Reshaping a nanobody against a Paenibacillus HPr domain

The target is an HPr domain-containing protein from Paenibacillus, and the sequence used here may be just one domain of it. The site is a patch of helical surface together with the adjoining loops. The binder is a nanobody of 126 residues.

Target sequence: MKKTFIVKNTDGLHYRPASLIVEIAQQAPCSLKLIKEGKTANPASMMSILKLGVKYGEAITIETEGDHAESILDAIGRIIETNEE

Starting nanobody: QVQLVESGGGLVQAGDSLRLSCAASGRTSSSAAMGWFRQALGKEREFVAVIIGSVGVTYYTDSVKGRFTISRDNAKNTVYLQMNSLKPEDTAVYYCARLKGNGKLPSRPTDWNAYWGQGTQVTVSS

Predicted complex (target, then binder):
């Protein structure tokens, strides 16, 4: 399944939100991709996420497939849409 | 080595609530996946609930969604399962588990490479 989210962290997907995403992606029971403007990133890799260069207000798409895919997608979406410190 | 001890089980009536606790000792990590499983008589152990990551992302088997809540207290190295609106179908031995390592959770609960507790019996009468 796919959903697109607008980044609400004022500094974009910087180290803090990226580290939270990595934590979830490394243990999730489903497959995950982050997609921005045709570029694909592995959300279990900090460097892969940071290379997307996603900024505040930009759209990013999350794709999940497998067990509990919807719950995991929504959890990562909340990190993206929350301005966390 | 990690040791897990479950508590809080008992005999209750349908509609009642119970809260299970799982205290961990030994080497623990606040971000390690922890979960609850259950095994009814004559059946395979099944997944109930899990909590992962430092944010505390949770997910549940469909039959308990909206009724059960997993949570944890990292200061006490304890994970909880709040069980509301209990049904006779929830009768089982409930096991706490902590995943070894940081790898992906297997799609099948029986494939978890985990430390397991000894279990606590929950019996729900009609």
């Amino acid at each position: 399944m796919k959903k697109t989210f607008i980044v609400k962290n004022t500094d974009g997907l910087h180290y803090r939100p990226a580290s939270l995403i990595v934590e979830i992606a490394q243990q999730a029971p489903c497959s995950l991709k982050l997609i921005k403007e045709g570029k694909t990133a592995n959300p279990a890799s900090m460097m892969s996420i940071l290379k997307l260069g996603v900024k505040y207000g930009e759209a990013i798409t999350i794709e999940t497939e497998g067990d509990h895919a919807e719950s995991i997608l929504d959890a990562i979406g909340r990190i993206i849409e929350t301005n966390e410190e | 080595q990690v040791q897990l001890v479950e508590s809080g089980g008992g005999l209750v009536q349908a509609g009642d609530s119970l809260r299970l606790s799982c205290a961990a000792s030994g080497r623990t990590s606040s971000s390690a996946a922890m979960g609850w499983f259950r095994q009814a008589l004559g059946k395979e152990r099944e997944f109930v609930a899990v909590i992962i990551g430092s944010v505390g992302v949770t997910y549940y088997t469909d039959s308990v969604k909206g009724r059960f809540t997993i949570s944890r207290d990292n200061a006490k190295n304890t994970v909880y399962l709040q069980m509301n609106s209990l049904k006779p179908e929830d009768t089982a031995v409930y096991y706490c588990a902590r995943l070894k390592g940081n790898g992906k959770l297997p799609s099948r609960p029986t494939d978890w490479n985990a430390y397991w507790g000894q279990g606590t019996q929950v019996t729900v009468s009609s």

Residues are numbered sequentially along each chain, not by an antibody scheme. Every structure, and every verdict on whether binding rises, falls or holds, is computed rather than measured. Each round changes the running best, initially the starting nanobody, and is compared with it.

We begin with A32H in the binder's CDR1 and L105M in its CDR3. A32 only grazes the target's Q27, while L105 makes a backbone-to-backbone hydrogen bond with it. Would ordering this variant give us a better binder? No, it is predicted to be equivalent, so the starting design stays. M105 keeps the bond and packs against Q27, H32 finds no steady partner, and the binder's F47 meets the target's H68. A backbone bond needs no particular side chain, which may explain the tolerance.

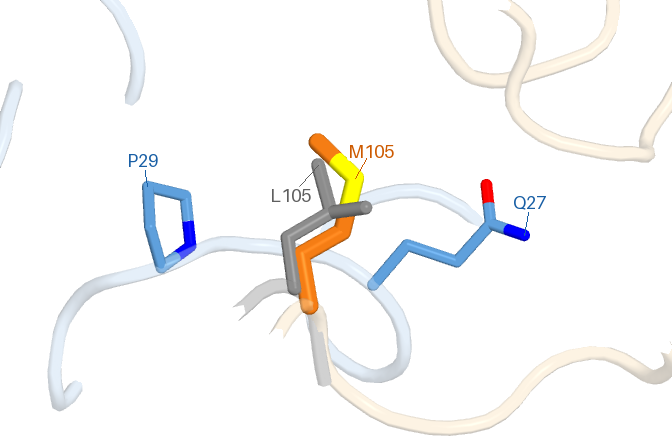
L105M beside the target's Q27 and P29, with the old side chain gray, the new one orange and target residues blue, as in all close-ups. Only one of the repeated predictions is pictured each time, with dashes for its possible hydrogen bonds; a bond that most other predictions lack is treated as absent in the text.

Next come G53L and S54D in CDR2. G53 lightly touches the target's E23 and Q27, and S54 hydrogen-bonds to E23 through both backbone and side chain. Is predicted binding up, down or flat? Far down, and both substitutions are dropped. No reliable pose emerges, so there are no new contacts to read. Aspartate could repel the like-charged E23, and leucine may not fit where glycine sat, but this round cannot separate the two.

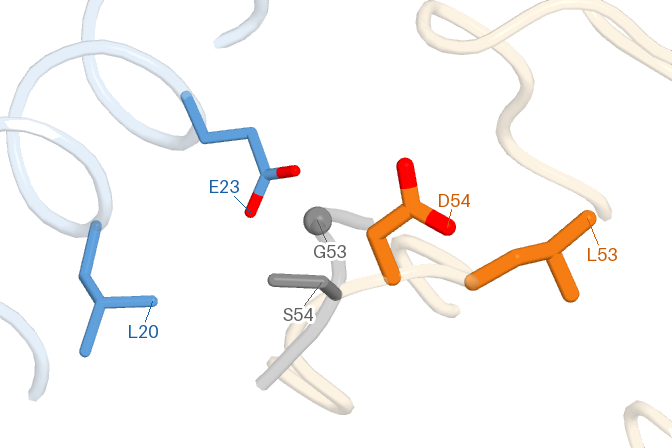
S54D and G53L, laid onto the earlier design's pose, with the target's L20 and E23.

Now take I52M in CDR2 and N102R in CDR3. I52 rests on the target's I24, and N102 brushes its Q26 and Q27. Is this variant predicted to bind worse than the running best? No, it is better, and it becomes the running best. M52 reaches Q27 and A28 as well as I24, R102 makes only light contact in this model, and the binder's S107 gains a hydrogen bond to the target's D67. Methionine's longer, flexible chain may fill the surface better, though either substitution could be responsible.

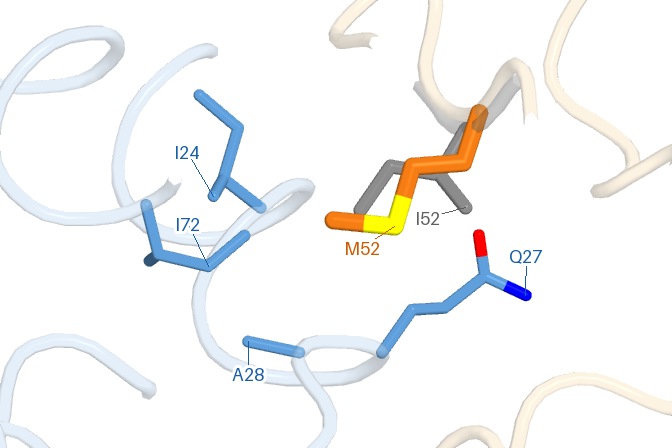
I52M with the target's I24, Q27, A28 and I72.

The next round pairs G103R with S107P, both in CDR3. G103 skims the target's Q26 and Q27, and S107 holds that hydrogen bond to D67. Does the pair hurt binding? Yes, the predicted loss is large, and neither is kept. The variant has no dependable pose. Proline lacks serine's hydroxyl and constrains the backbone, so it might distort the loop, although it is not tested alone.

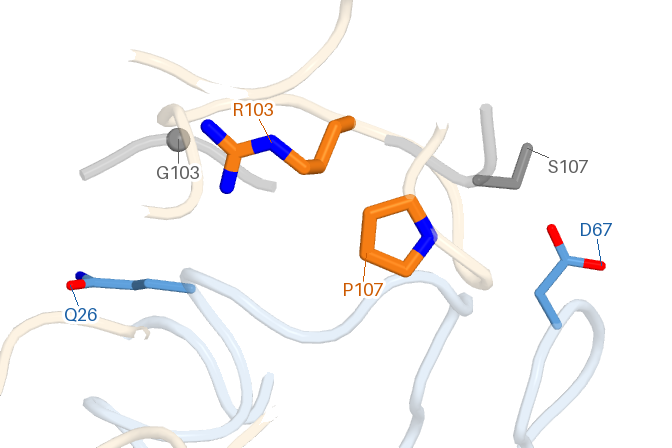
G103R and S107P, laid onto the earlier design's pose, with the target's Q26 and D67.

Back in CDR2 we try M52W and G53T. M52 lies against the target's I24, Q27 and A28, and G53 is close to E23 and Q27. Would this be a better binder to order? No, it is predicted to be far worse and is set aside. Again the model settles on no convincing pose. Tryptophan may be too bulky here. Both variants that replace G53 also fare badly, hinting that this position has little room, though each carries a second substitution.

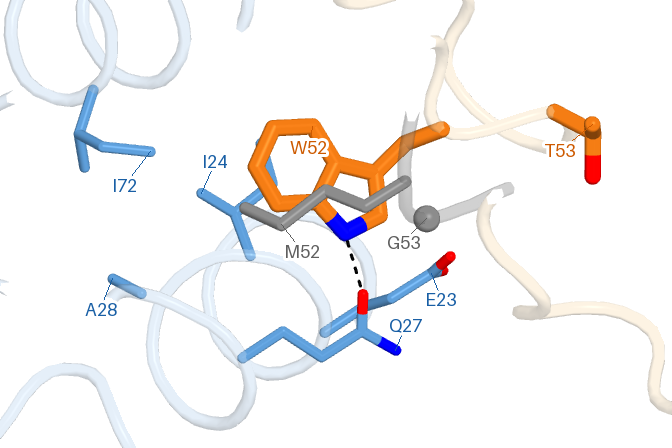
M52W and G53T with the target's E23, I24, Q27, A28 and I72.

Consider S54T in CDR2 with L99A and G103R in CDR3. S54 hydrogen-bonds to the target's E23, while L99 just reaches Q27 and G103 sits lightly by Q26 and Q27. Which way does predicted binding move? Up, and all three are carried forward. T54 keeps the bonds to E23 and adds packing on the target's L20, plausibly because threonine offers a methyl group alongside the hydroxyl. A99 has no steady contact and R103 stays peripheral. The binder's K104 trades its hydrogen bonds to the target backbone at A25, A28 and C30 for packing on P29. The credit cannot be divided, but R103 is evidently tolerable here, which points suspicion at S107P in the earlier pairing.

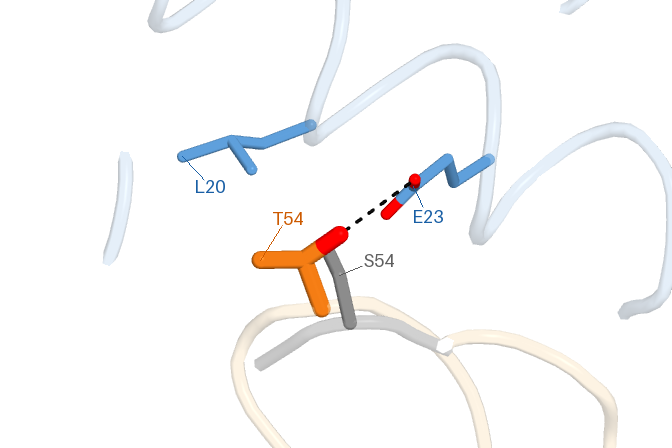
S54T with the target's L20 and E23.

P106G and T110S change CDR3 residues that have no steady contact with the target. Is the variant worse than the running best? No, it is predicted to be better, and both are kept. Neither new residue makes a steady contact either. Elsewhere the binder's M52 loses the target's A28, K104 loses its backbone bond with Q26, and S107 lets go of D67. The contacts do not explain the gain, though swapping proline for glycine might let the loop settle differently.

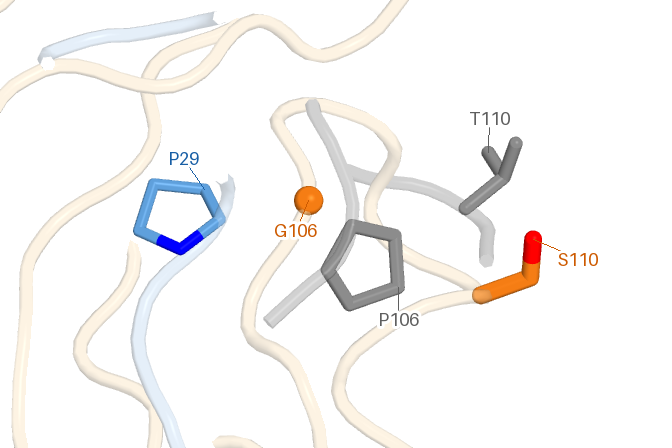
P106G and T110S with the target's P29.

T54S and R102N restore two starting residues. The binder's T54 touches the target's L20 and bonds to E23. R102 by now packs along E23, Q26 and Q27, with a salt bridge to E23 and a hydrogen bond to Q26. Does going back hurt? Yes, predicted binding falls, so T54 and R102 stay. S54 still bonds to E23 but misses L20, and N102 only grazes the glutamines. The binder's M52 regains the target's A28 and G101 bonds to Q27, but these apparently do not repay what the shorter side chains give up.

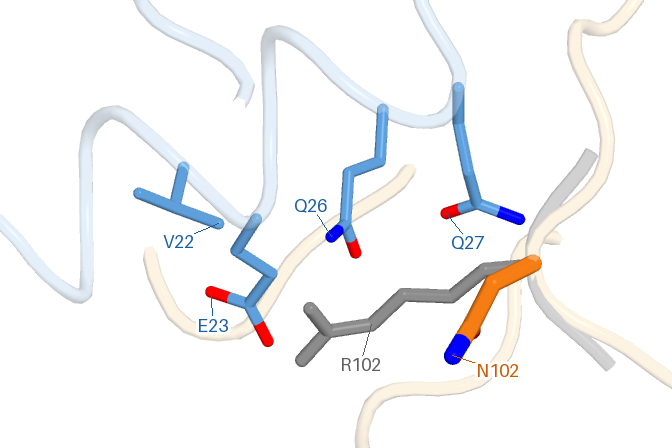
R102N with the target's V22, E23, Q26 and Q27.

Next, CDR2 takes M52L, T54V and Y59V together. M52 covers the target's I24 and Q27, T54 engages L20 and E23, and Y59 lies across P29, H68 and I72. Would ordering this give us a better binder? No, the prediction is far worse, and the running best stands. L52 loses I24, and V59 reaches only H68 and S71. V54 still packs on E23 and bonds to it through the backbone, but has no hydroxyl to offer and leaves L20. The binder's R102 also loses its salt bridge. Despite new contacts from its F47 and K104, the hydrophobic core of the interface looks thinner, a likely cause of the drop.

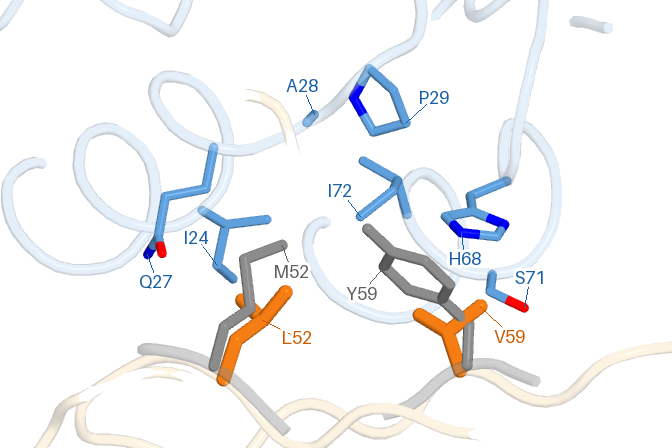
Y59V and M52L with the target's I24, Q27, A28, P29, H68, S71 and I72.

What about A33K in CDR1 with R102G in CDR3? A33 barely reaches the target's Q27, whereas R102 spans E23, Q26 and Q27. Up, down or flat? Predicted binding is far down, and the pair is discarded. K33 packs on Q27 and hydrogen-bonds to it, but the binder's L105 loses both its backbone bond and its packing there. G102 retains only glancing contact. Lysine may be displacing an existing partner of Q27 just as arginine's contribution disappears.

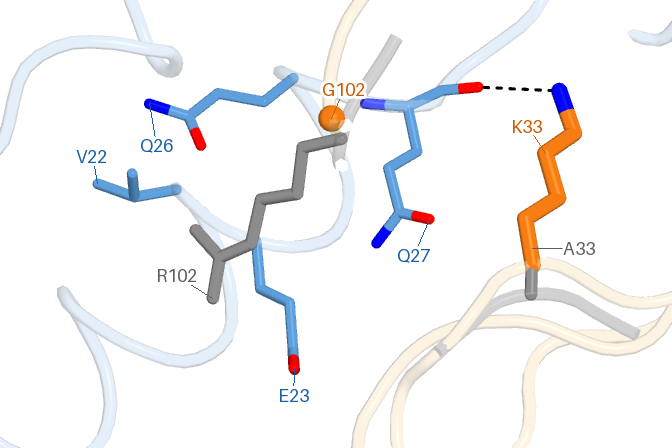
R102G and A33K with the target's V22, E23, Q26 and Q27.

Now come T54Y in CDR2 and K104N in CDR3. T54 packs on the target's L20 and bonds to E23, while K104 lightly touches Q26, Q27, A28 and C30. Is this variant predicted to be worse? Yes, by a wide margin, and it is not kept. Y54 retains L20 and the backbone bond to E23 but loses the side-chain bond, probably because its hydroxyl sits too far out. N104 makes a backbone bond with Q26, while the binder's R102 loses its bond to Q26 and its packing on E23 and Q27. Either substitution could have unsettled it.

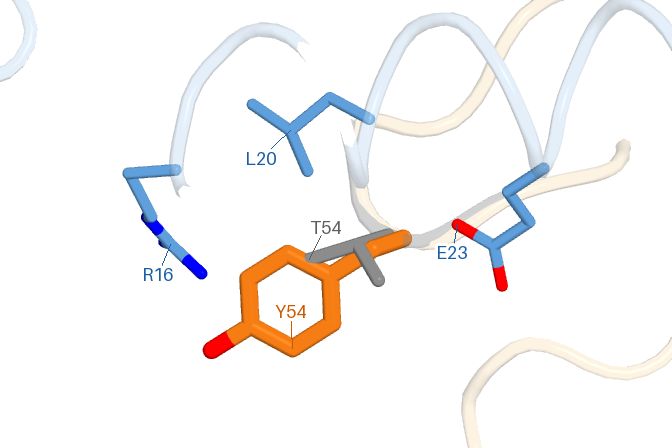
T54Y with the target's R16, L20 and E23.

S31N in CDR1 and R103H in CDR3 lie at the rim, where S31 brushes the target's E23 and R103 brushes Q26 and Q27. Do they hurt binding? No, they are predicted to help, and this becomes the running best. N31 and H103 touch the same residues just as lightly, so the contacts offer no explanation.

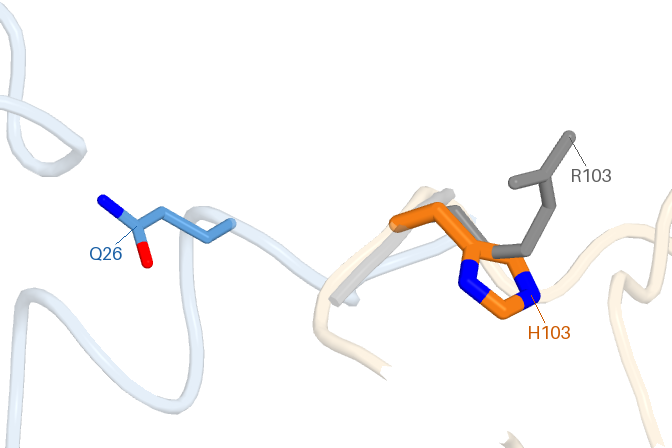
R103H with the target's Q26.

We turn to R102K and G106S in CDR3. In the running best, R102 packs on the target's E23, Q26 and Q27 and hydrogen-bonds to Q26, and G106 grazes P29. Would this variant be the better order? No, it is predicted to be worse, and we keep R102 and G106. K102 forms a salt bridge with E23 and packs on Q27 but gives up Q26, while S106 remains marginal. Positive charge alone seems insufficient, and arginine's broad, flat end may suit these polar side chains better, though S106 could share the blame.

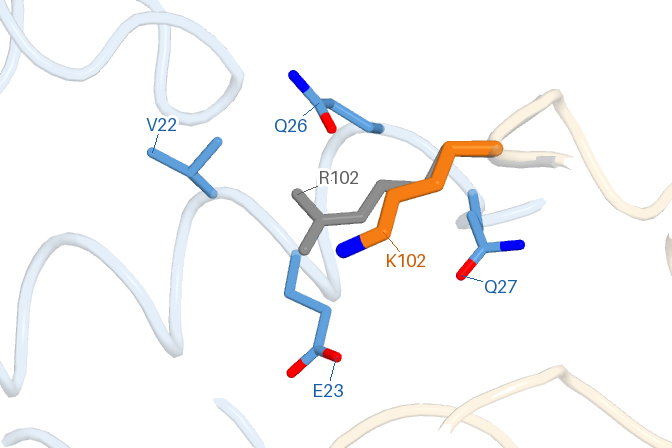
R102K with the target's V22, E23, Q26 and Q27.

V55A and Y59D both fall in CDR2. V55 rests on the target's L20, and Y59 on P29, H68 and I72. Where does predicted binding go? Far down, so neither is adopted. A55 leaves L20 and only skims the target's I79. D59 packs on and hydrogen-bonds to H68 and S71 but abandons P29 and I72, and the binder's M52 slips off I24. Its K104 and L105 gain hydrogen bonds too, yet new polar contacts appear to be a poor exchange for nonpolar packing.

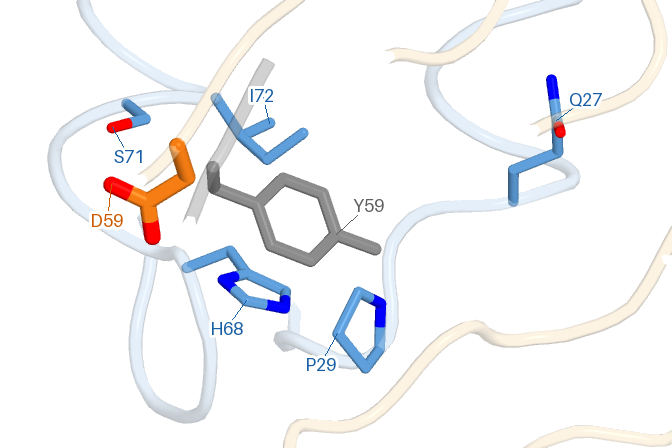
Y59D with the target's Q27, P29, H68, S71 and I72.

R102N and H103G return two CDR3 neighbors to their starting identities. R102 lies along the target's E23, Q26 and Q27, and H103 lightly touches the two glutamines. Is the result worse than the running best? Yes, it is predicted to be worse and is dropped. Both new residues only brush Q26 and Q27, although the binder's G101 gains a backbone bond to Q27. Asparagine at 102 again accompanies a decline, suggesting that it lacks the reach this site rewards.

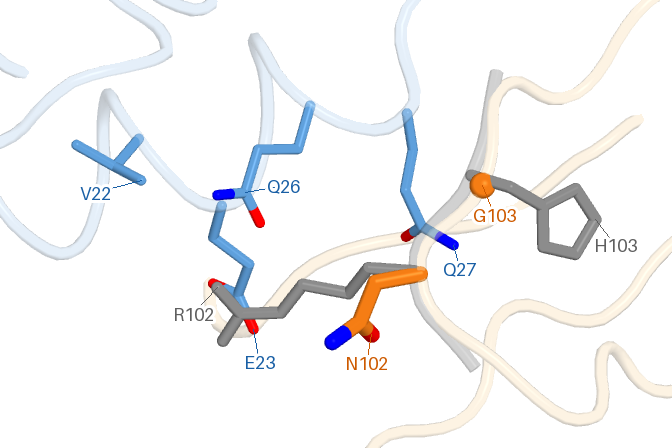
R102N and H103G with the target's V22, E23, Q26 and Q27.

Then we try T54H in CDR2 and R102H in CDR3. Both old residues contact the target's E23, with T54 also on L20 and R102 also on Q26 and Q27. Do the histidines hurt? Yes, predicted binding weakens, and the running best is unchanged. H54 keeps L20 and the backbone bond to E23 but not the side-chain bond. H102 still bonds to Q26 and packs on Q27 but no longer reaches E23. Both loosen the hold on this glutamate, a plausible reason for the loss.

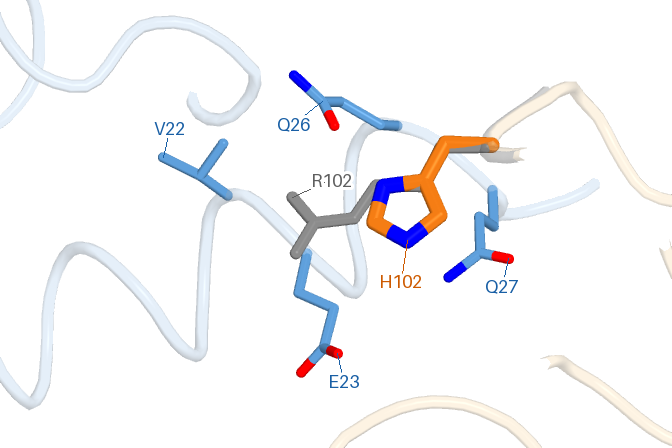
R102H with the target's V22, E23, Q26 and Q27.

Take V57I in CDR2 with G106Y in CDR3. V57 sits against the target's I24 and A75, and G106 just touches P29. Would ordering this variant improve on what we have? No, it is predicted to be far worse, and we leave it. No trustworthy pose is found. Isoleucine might overfill a snug spot, or tyrosine might disrupt the loop, and the result cannot say which.

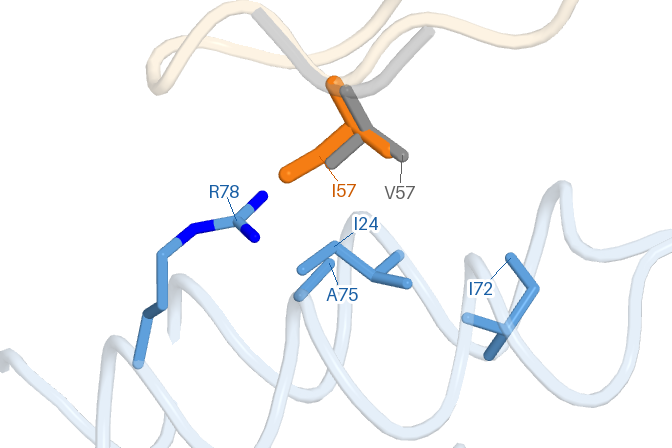
V57I with the target's I24, I72, A75 and R78.

Another round combines V55Y in CDR2 with S107K in CDR3. V55 packs on the target's L20, and S107 lightly touches D67. Is predicted binding up, down or flat? Far down, and neither is kept. Y55 holds L20 and adds packing and a hydrogen bond with the target's E84, while K107 forms no salt bridge with D67. The contacts do not account for the drop, a reminder that extra contacts need not mean a better design.

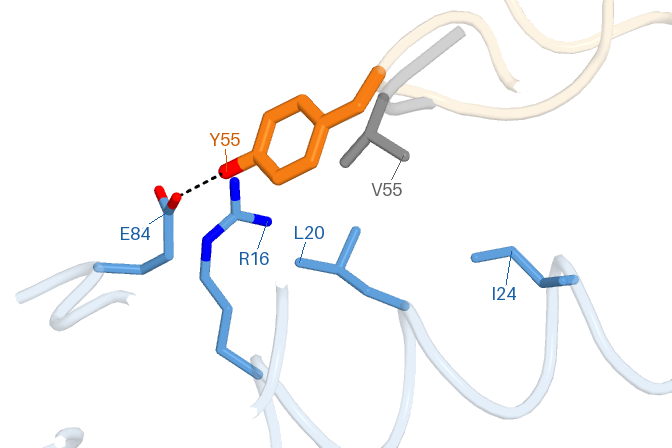
V55Y with the target's R16, L20, I24 and E84.

The overall best is the design from the S31N and R103H round. Relative to the start it carries S31N, I52M, S54T, L99A, N102R, G103H, P106G and T110S. It is predicted to bind far better than the starting nanobody, and its interface is modelled with confidence.

Final nanobody: QVQLVESGGGLVQAGDSLRLSCAASGRTSSNAAMGWFRQALGKEREFVAVIMGTVGVTYYTDSVKGRFTISRDNAKNTVYLQMNSLKPEDTAVYYCARAKGRHKLGSRPSDWNAYWGQGTQVTVSS

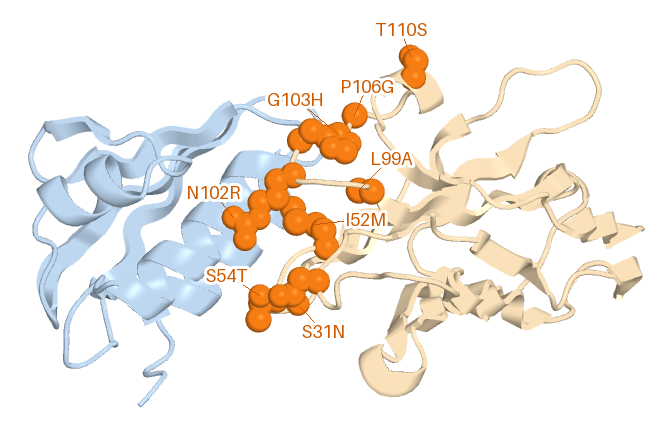
The whole final complex, with the target pale blue, the binder pale orange and the side chains that differ from the start as orange spheres.

What does this target want from a binder? The predictions favor a CDR2 that covers its nonpolar patch, with flexible M52 on the target's I24 and Q27, compact V55 on L20, V57 on I24 and A75, and aromatic Y59 across P29, H68 and I72. At binder position 54 they favor threonine, whose small side chain can both hydrogen-bond to the target's E23 and pack on L20. In CDR3 they favor the long, hydrogen-bonding R102 along the target's E23, Q26 and Q27, and a backbone at 105 placed to bond with Q27, where leucine or methionine appears to serve.

Because the substitutions come in groups, the warnings are less certain for any single position. The predictions argue against replacing the binder's G53 or R102, losing the small hydroxyl side chain at 54, shrinking Y59, putting large aromatics at 52, 55 or 106, and placing lysine at 33 or proline at 107. Above all, they favor preserving the nonpolar packing over trading it for extra hydrogen bonds.